# Nanobody substitutions at a helix-and-strand site on a ParE-like toxin domain

This site asks a binder to cover an oily tryptophan ring while also satisfying the charged side chains and backbone polar groups nearby. The target is a ParE-like toxin domain-containing protein from Klebsiella pneumoniae, and the binder is a nanobody of 124 residues. Every effect reported here rests on how a model rates a predicted interface, so structures and outcomes alike are computed, not measured.

Target sequence: MKPVVLMPGLYAPRSAPRACQKKAQEPVRRFRQGARNYKALHVKGKHRCGRAWMKINIGDNWRLLSRNSGVDWELLTHERYNNELWK

Starting nanobody: QVQLQESGGGLVQAGGSLRLSCATSTHDINKYYFAWFRQAPGKEREFVAVLDWSDGSADYANSVKNRFTISRDNAKNTVYLQMNSLKPEDTAVYYCAARRITVGGKRGSTSANWGQGTQVTVSS

Here is the predicted structure of the unmutated complex.
């Protein structure tokens, strides 16, 4: 299944509401400009070199997740995010 | 490595309340996320609640929001899950889990630590 590309390096499921898709873009731009608007967690497992996962909240019910230190971001529901984080 | 021990499960009637406890074995508890997950027979383990110990923020699965509360007791190094307005669909084994909050500056990697689980059964 191909996600929607909201901007280079930012992906969302087609089911994500348009308002959330729009809200997700500015936090990624701020991150790329050097903002420390994220929380980081080191995740062991299939991720190479022990790279940190990063999270940005989009309201109560959505999250931006990067699995590669902020290079790529994925918009997820908070439930999907937590299920993925704790795998 | 943090160790986790759940307690407080049991049988309760629908509409009732139960409080789960998760005793932890770490001195640097404020460096961890703590979560509750549950697994019903024949289903995948699913997210219930998560607590960032450092700032007290919490997140909840939609199905339990406004009914369940995750909390902490710094003096006892214990995480709680207060479960109110219980429904038969809340029946599951409940697991406590912990994961470090910050990016590791040290060599090696970290993973989630899981408790053994405690059974919650809600009868109608």
């Amino acid at each position: 299944m191909k996600p929607v590309v909201l901007m280079p390096g930012l992906y969302a499921p087609r089911s994500a509401p348009r308002a959330c898709q729009k809200k997700a873009q500015e936090p990624v731009r701020r991150f790329r400009q050097g903002a420390r608007n994220y929380k980081a967690l080191h995740v062991k497992g299939k991720h190479r070199c022990g790279r940190a996962w990063m999270k940005i909240n989009i309201g109560d019910n959505w999250r931006l997740l990067s699995r590669n230190s902020g290079v790529d971001w994925e918009l997820l529901t908070h439930e999907r995010y937590n299920n993925e984080l704790w795998k | 490595q943090v160790q986790l021990q759940e307690s407080g499960g049991g049988l309760v009637q629908a509409g009732g309340s139960l409080r789960l406890s998760c005793a932890t074995s770490t001195h640097d508890i404020n460096k961890y996320y703590f979560a509750w997950f549950r697994q019903a027979p024949g289903k995948e383990r699913e997210f219930v609640a998560v607590l960032d110990w450092s700032d007290g923020s919490a997140d909840y699965a939609n199905s339990v929001k406004n009914r369940f509360t995750i909390s902490r007791d710094n003096a006892k190094n214990t995480v709680y899950l207060q479960m109110n307005s219980l429904k038969p669909e809340d029946t599951a084994v409940y697991y406590c889990a912990a994961r470090r909050i910050t990016v590791g500056g040290k060599r090696g990697s970290t993973s989630a630590n899981w408790g053994q689980g405690t059974q919650v059964t809600v009868s109608s």

Numbering is sequential along each chain and follows no antibody scheme. The target presents His78, Glu79, Asn82, Asn83, Leu85 and Trp86 on a helical surface, with Lys39 to Val43, Arg51 and Arg63 on strands. The starting nanobody surrounds target Trp86 with framework and CDR side chains. All substitutions are in the nanobody, and each mutant is built on and compared with the incumbent, the best design so far.

## Mutant 1: p.Asp59Ser, p.Ser109Asp, p.Ser111Pro

Asp59 in CDR2 forms a salt bridge with target Arg63 and hydrogen bonds with target His78 and Asn82. In CDR3, Ser109 grazes target His42, and Ser111 has no stable contact. Predicted binding is sharply reduced, and the model cannot place the mutant reliably. Losing the carboxylate is a plausible cause, though either CDR3 change could contribute.

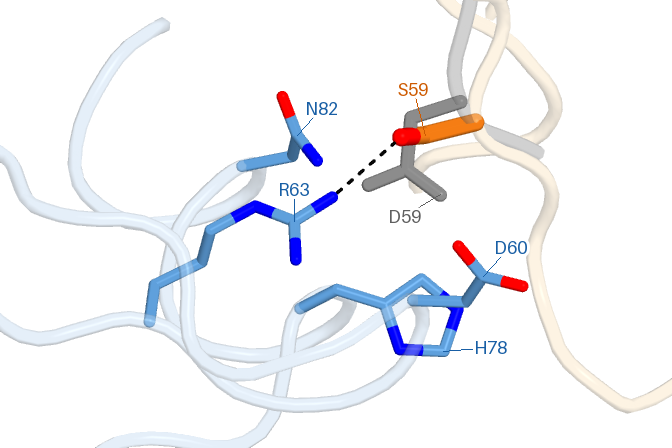
The p.Asp59Ser site with target Arg63, His78 and Asn82, showing the old side chain in gray, the new one in orange and target residues in blue. The close-ups each come from a single predicted structure, whose polar contacts are dashed; the text follows the consensus of the predictions, so the two can differ.

## Mutant 2: p.Asp55Ser, p.Arg99Tyr, p.Thr110Pro

Asp55 in CDR2 pairs with target Lys39. In CDR3, Arg99 lies against target Trp86 and hydrogen-bonds to the Leu85 backbone, while Thr110 brushes target Val43 and Lys44. The mutant shows greatly reduced predicted binding and no dependable pose. It removes two charged side chains and constrains the loop, effects that cannot be separated here.

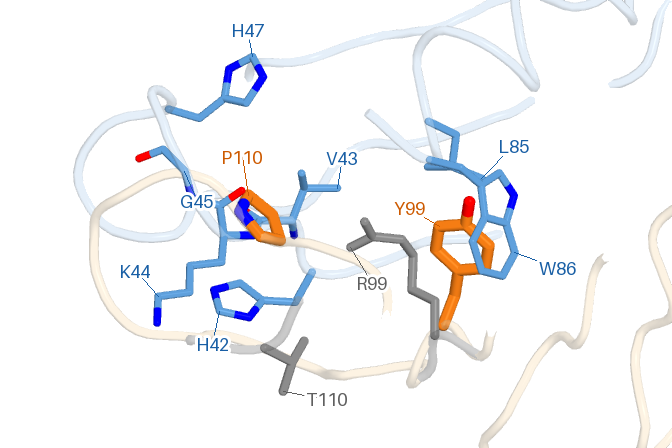
The p.Arg99Tyr and p.Thr110Pro sites overlaid on the incumbent's pose, near target Val43, Lys44, Leu85 and Trp86.

## Mutant 3: p.Arg107Ile, p.Gly108Thr, p.Ser109Leu

In CDR3, Arg107 and Gly108 have no persistent partner, and Ser109 only skims target His42. Predicted binding is improved, and this mutant becomes the incumbent.

The pose shifts. Ile107 packs against target Lys39 and Leu41, and Thr108 against His42. Backbone hydrogen bonds join Ile107 to target Ala40 and His42, and Leu109 to His42 and Lys44. Elsewhere, nanobody Arg99 gains a hydrogen bond to the target Lys44 backbone and nanobody Lys65 gains one to target Asn61, while Asp52 and Asp55 lose their salt bridges to target Lys39.

The pattern suggests that CDR3 now pairs with the target strand as in a β-sheet. Isoleucine and threonine favor extended backbones, and removing an arginine may help beside this basic surface. The credit belongs to the set.

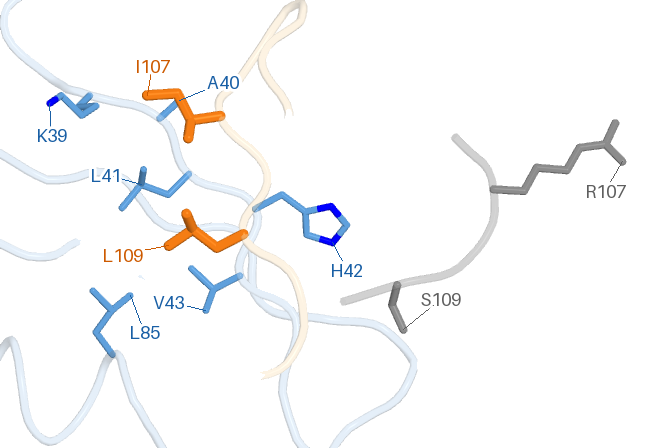
The p.Arg107Ile and p.Ser109Leu sites beside target Lys39 to Val43, with the previous binder overlaid on the new pose.

## Mutant 4: p.Ala35Met, p.Ala98Arg

Ala35 in CDR1 sits against target Trp86, which Ala98 in CDR3 scarcely reaches. A large reduction in predicted binding follows, with no reliable placement. The longer side chains may take up space that the indole ring needs.

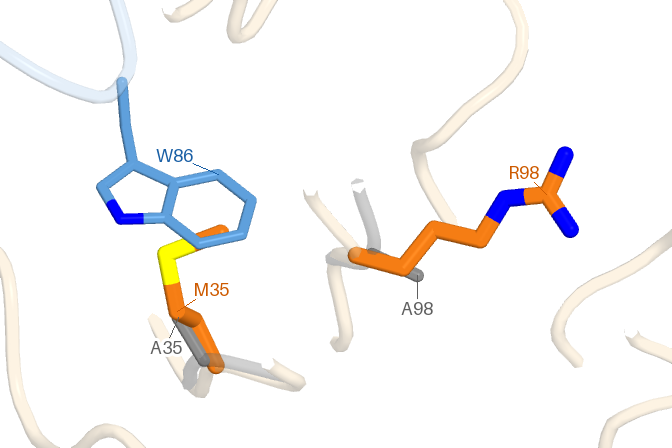
The p.Ala35Met and p.Ala98Arg sites overlaid on the incumbent's pose, with target Trp86.

## Mutant 5: p.Asp59Phe, p.Thr110Pro

Asp59 still engages target Arg63, His78 and Asn82, and Thr110 lightly touches target Lys44. Predicted binding is strongly reduced, and the pose is uncertain. Phenylalanine cannot replace the carboxylate's polar bonds, and proline may distort the loop beside the paired strand.

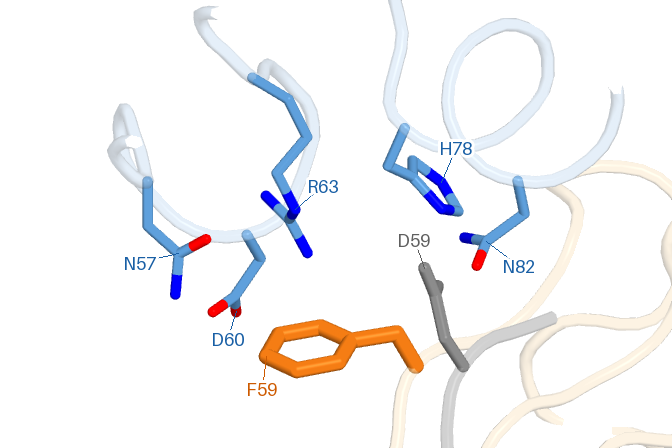
The p.Asp59Phe site with target Arg63, His78 and Asn82.

## Mutant 6: p.Ala35Val, p.Ser111Trp

Ala35 contacts target Trp86, and Ser111 lies at the fringe of target Lys44 and Gly45. Together the substitutions leave predicted binding much reduced, without a trustworthy pose. Even valine may crowd the ring, but the bulky new tryptophan is also a suspect.

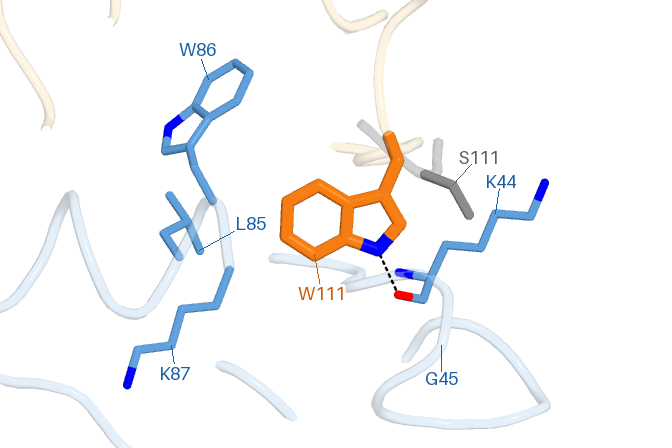
The p.Ser111Trp site with target Lys44, Gly45, Leu85 and Trp86.

## Mutant 7: p.Phe34Val, p.Asp59Ser, p.Arg99Tyr

Phe34 in CDR1 has marginal contact with target Trp86, and Asp59 pairs with target Arg63. Arg99 touches target Trp86 and bonds to the Lys44 and Leu85 backbones, despite the like charge of target Arg51 nearby. Predicted binding is severely reduced, and no convincing complex emerges. Giving up polar links at two separate parts of the site probably contributes.

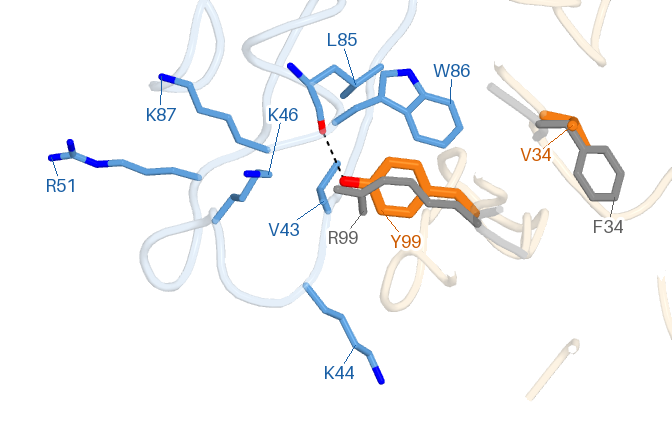
The p.Arg99Tyr and p.Phe34Val sites with target Lys44, Arg51, Leu85 and Trp86.

## Mutant 8: p.Asp59Thr, p.Ala97Leu

Asp59 links target Arg63, His78 and Asn82, while Ala97 in CDR3 rests on target Trp86. Here predicted binding is greatly reduced, with the pose unresolved. Threonine can hydrogen-bond but cannot form the salt bridge, and leucine may overfill the space around the indole.

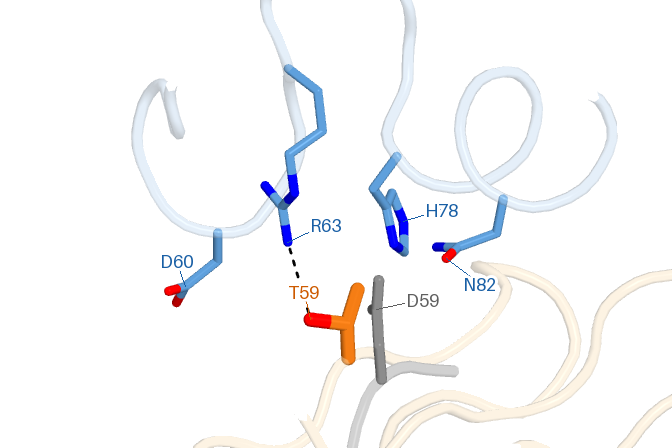
The p.Asp59Thr site with target Asp60, Arg63, His78 and Asn82.

## Mutant 9: p.Asp59Tyr, p.Ala97Leu, p.Ala112Ser

Asp59 holds its polar contacts around target Arg63, and both CDR3 alanines touch target Trp86. The result is steeply reduced predicted binding and no settled pose. As in mutant 8, charge loss accompanies added bulk at position 97, so the serine's own effect is unknown.

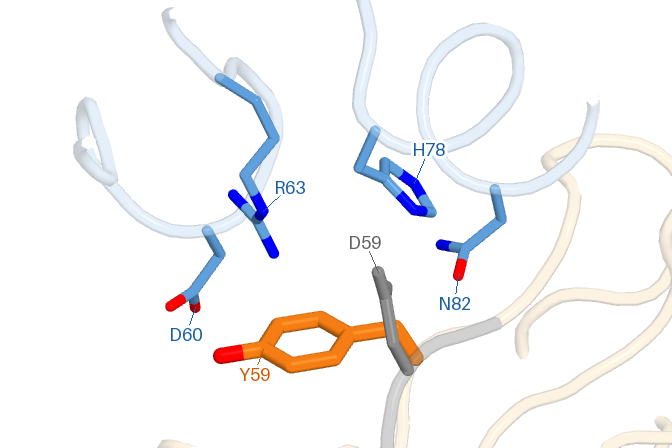
The p.Asp59Tyr site with target Arg63, His78 and Asn82.

## Mutant 10: p.Phe34His, p.Ser54Arg, p.Arg99Ser

Phe34 grazes target Trp86, and Ser54 in CDR2 grazes target Lys39. Arg99 spans the target's Lys44 and Leu85 backbones and its Trp86 ring. Predicted binding is reduced.

His34 remains peripheral, and Arg54 finds no steady partner. Ser99 still touches Trp86 but makes neither backbone hydrogen bond. Nanobody Leu109 and Thr110 gain packing on target Leu85 and Lys44, respectively, while Thr108 loses it on His42. The missing hydrogen bonds may outweigh any relief of repulsion from target Arg51.

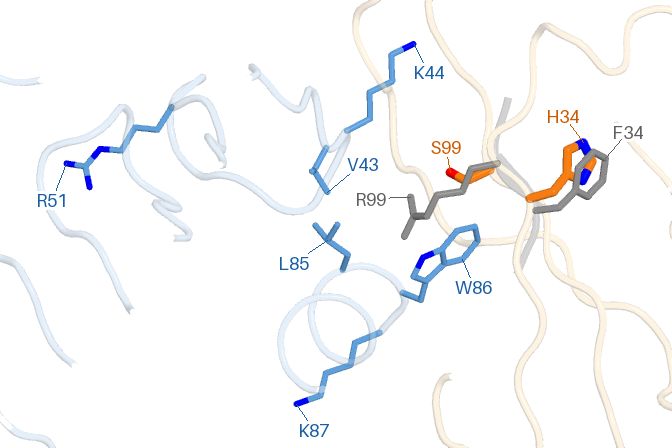
The p.Arg99Ser and p.Phe34His sites with target Lys44, Arg51, Leu85 and Trp86.

## Mutant 11: p.Phe34Arg, p.Ala35Arg, p.Arg99Ile

All three original residues border target Trp86, Phe34 only loosely, and Arg99 also bonds to the target backbone. Predicted binding is heavily reduced, and the model finds no reliable arrangement. Large cations are probably a poor fit here, since position 34 normally helps form a nanobody's core and position 35 adjoins the ring.

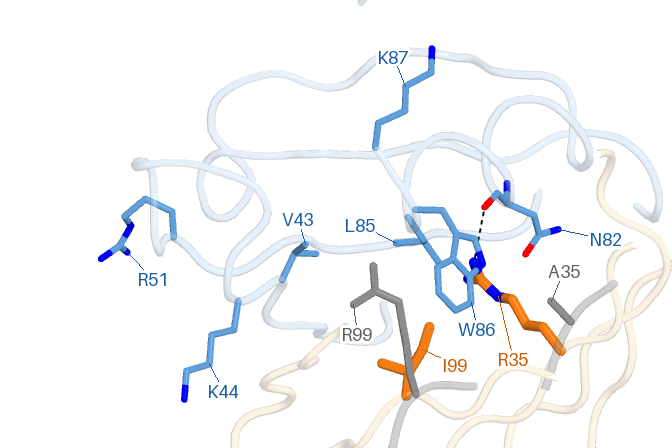
The p.Arg99Ile and p.Ala35Arg sites with target Lys44, Arg51, Leu85 and Trp86.

## Mutant 12: p.Thr110Ser, p.Ala112Pro

Thr110 brushes target Lys44, and Ala112 lies against target Trp86. With this pair, predicted binding is improved, and both substitutions pass into the incumbent. Ser110 and Pro112 keep the same contacts, so these do not explain the gain. Proline may steady CDR3 while offering its ring to the indole, but its effect is not isolated.

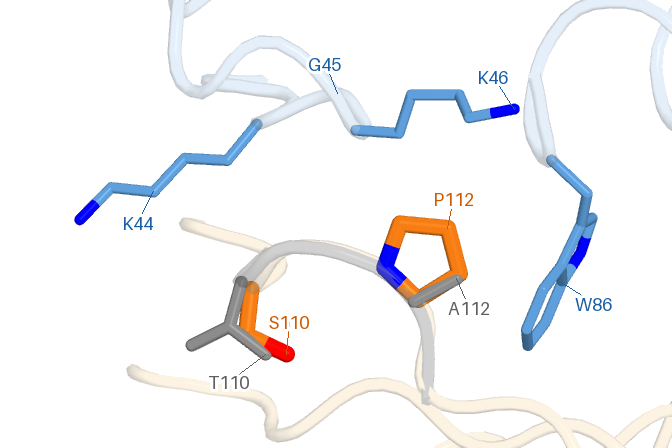
The p.Ala112Pro and p.Thr110Ser sites with target Lys44, Gly45 and Trp86.

## Mutant 13: p.Ala35Phe, p.Ser110Thr

Ala35 meets target Trp86, and Ser110 just reaches target Lys44. Predicted binding is reduced by a wide margin, leaving no credible pose. Earlier incumbents tolerate Thr110, albeit without Pro112, so crowding by phenylalanine is the likelier cause.

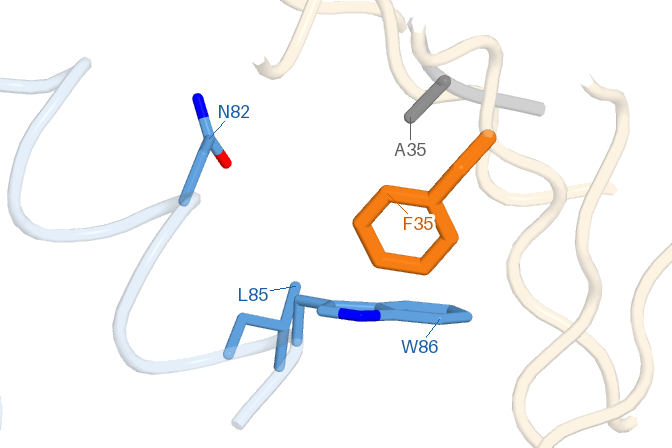
The p.Ala35Phe site with target Asn82, Leu85 and Trp86.

## Mutant 14: p.Ala97Trp, p.Arg99Leu

Both original residues pack against target Trp86, and Arg99 also bonds to the target's Lys44 and Leu85 backbones. The pair gives far reduced predicted binding and an uncertain placement. A second indole may compete for the space the target's occupies, while leucine has no side-chain hydrogen bond donor.

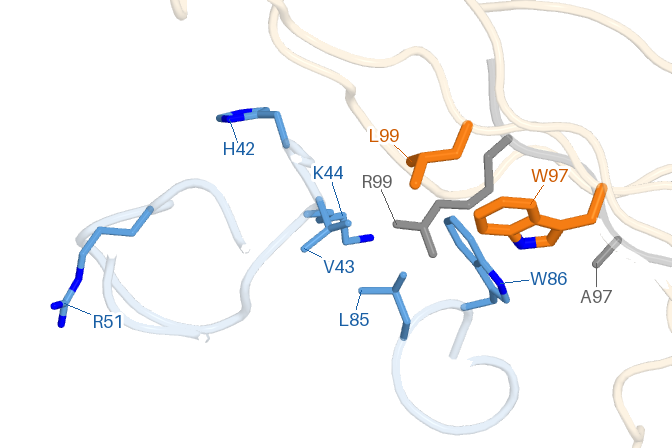
The p.Arg99Leu and p.Ala97Trp sites with target Lys44, Leu85 and Trp86.

## Mutant 15: p.Tyr33Leu, p.Ala58Thr

Tyr33 in CDR1 leans on target Trp86, whereas Ala58 in CDR2 has no lasting target contact. Predicted binding is improved, making this the incumbent. Leu33 keeps the packing on Trp86, Thr58 has no steady partner, and nanobody Ala61 loses contact with target Glu79. The smaller leucine might fit the ring better, but the contacts reveal neither the reason nor the responsible substitution.

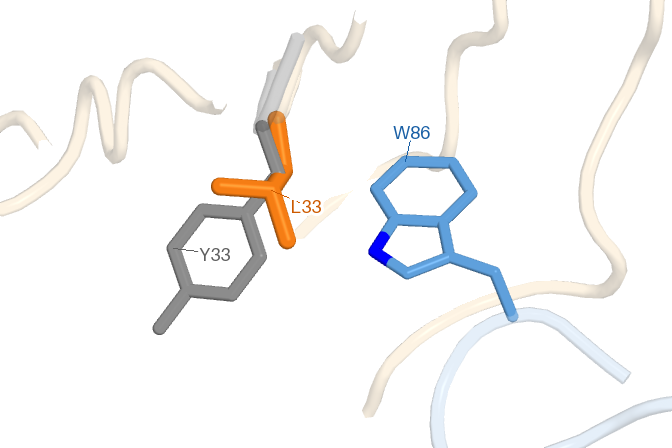
The p.Tyr33Leu site with target Trp86.

## Mutant 16: p.Trp53Ser, p.Arg99Ile

Trp53 in CDR2 makes no consistent target contact, while Arg99 retains its backbone bonds and its packing on target Trp86. The mutant has reduced predicted binding.

Ser53 also lacks a partner, and Ile99 keeps only the Trp86 packing. Nanobody Val50 gains contact with that ring, Asp52 and Asp55 regain salt bridges to target Lys39, and Lys106 loses packing on target Ala40. As in mutant 10, losing the arginine's hydrogen bonds is a likely cost, though Trp53 could matter for loop shape.

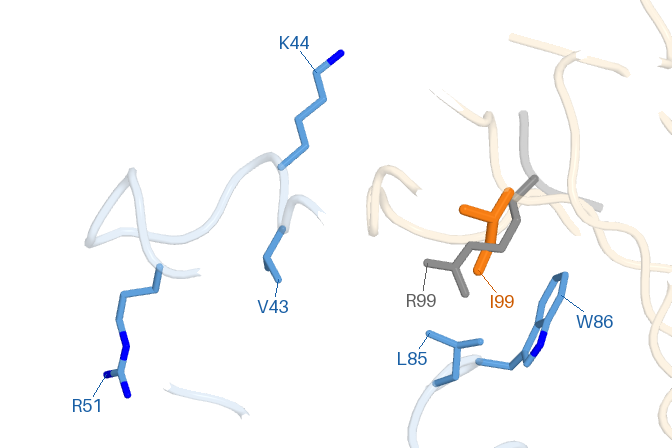
The p.Arg99Ile site with target Lys44, Arg51, Leu85 and Trp86.

## Mutant 17: p.Asp59Tyr, p.Ala97Arg, p.Ser111Ile

Asp59 engages target Arg63 and His78, Ala97 touches target Trp86, and Ser111 now hydrogen-bonds to the target Gly45 backbone. Predicted binding is drastically reduced, with no dependable pose. Charge loss, crowding of the indole and disruption at Ser111 are all possible causes.

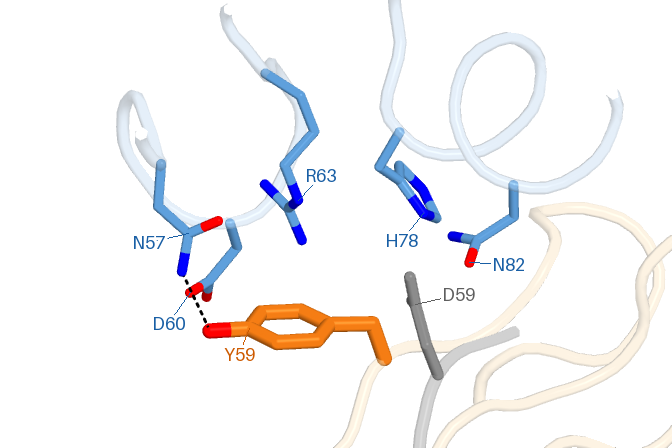
The p.Asp59Tyr site with target Asp60, Arg63 and His78.

## What the predictions favor at this site

The best design is mutant 15, which carries p.Tyr33Leu, p.Ala58Thr, p.Arg107Ile, p.Gly108Thr, p.Ser109Leu, p.Thr110Ser and p.Ala112Pro. Its interface is confidently modelled, and predicted binding is greatly improved over the start.

Final nanobody: QVQLQESGGGLVQAGGSLRLSCATSTHDINKYLFAWFRQAPGKEREFVAVLDWSDGSTDYANSVKNRFTISRDNAKNTVYLQMNSLKPEDTAVYYCAARRITVGGKITLSSPNWGQGTQVTVSS

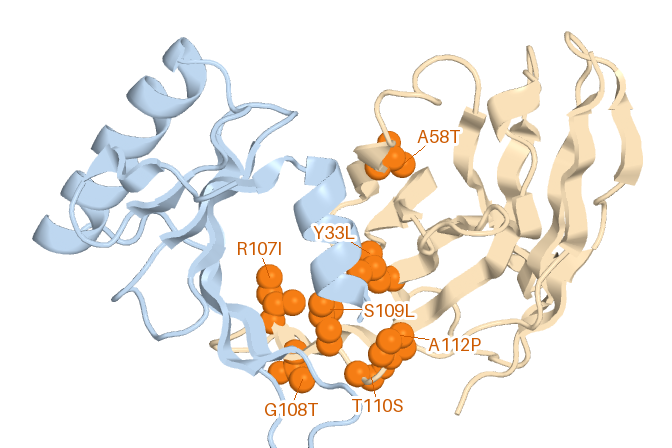
The final complex, with the target in pale blue, the binder in pale orange and side chains that differ from the start as orange spheres.

The predictions favor a nonpolar pocket for target Trp86, lined by nanobody Leu33, Ala35, Phe37, Ala97, Pro112 and Trp114. Along target Lys39 to Gly45, they favor an extended CDR3 that pairs backbone to backbone, with hydrophobic side chains at 107 and 109 and a small polar residue at 111.

On the polar side, they favor Asp59 facing target Arg63 and His78, and Arg99 reaching the target's Lys44 and Leu85 backbones. Framework Phe47 and Asn62, never varied, hold the helical surface around target Glu79. The salt bridges to target Lys39 appear dispensable once the strand is paired.

Every substitution here comes with others, so the cautions rest on recurring patterns. The predictions argue against enlarging Ala35 or Ala97, removing the negative charge at 59, replacing Arg99, or placing proline at 110. This target appears to want room for its tryptophan, a partner for its strand and polar side chains on either flank.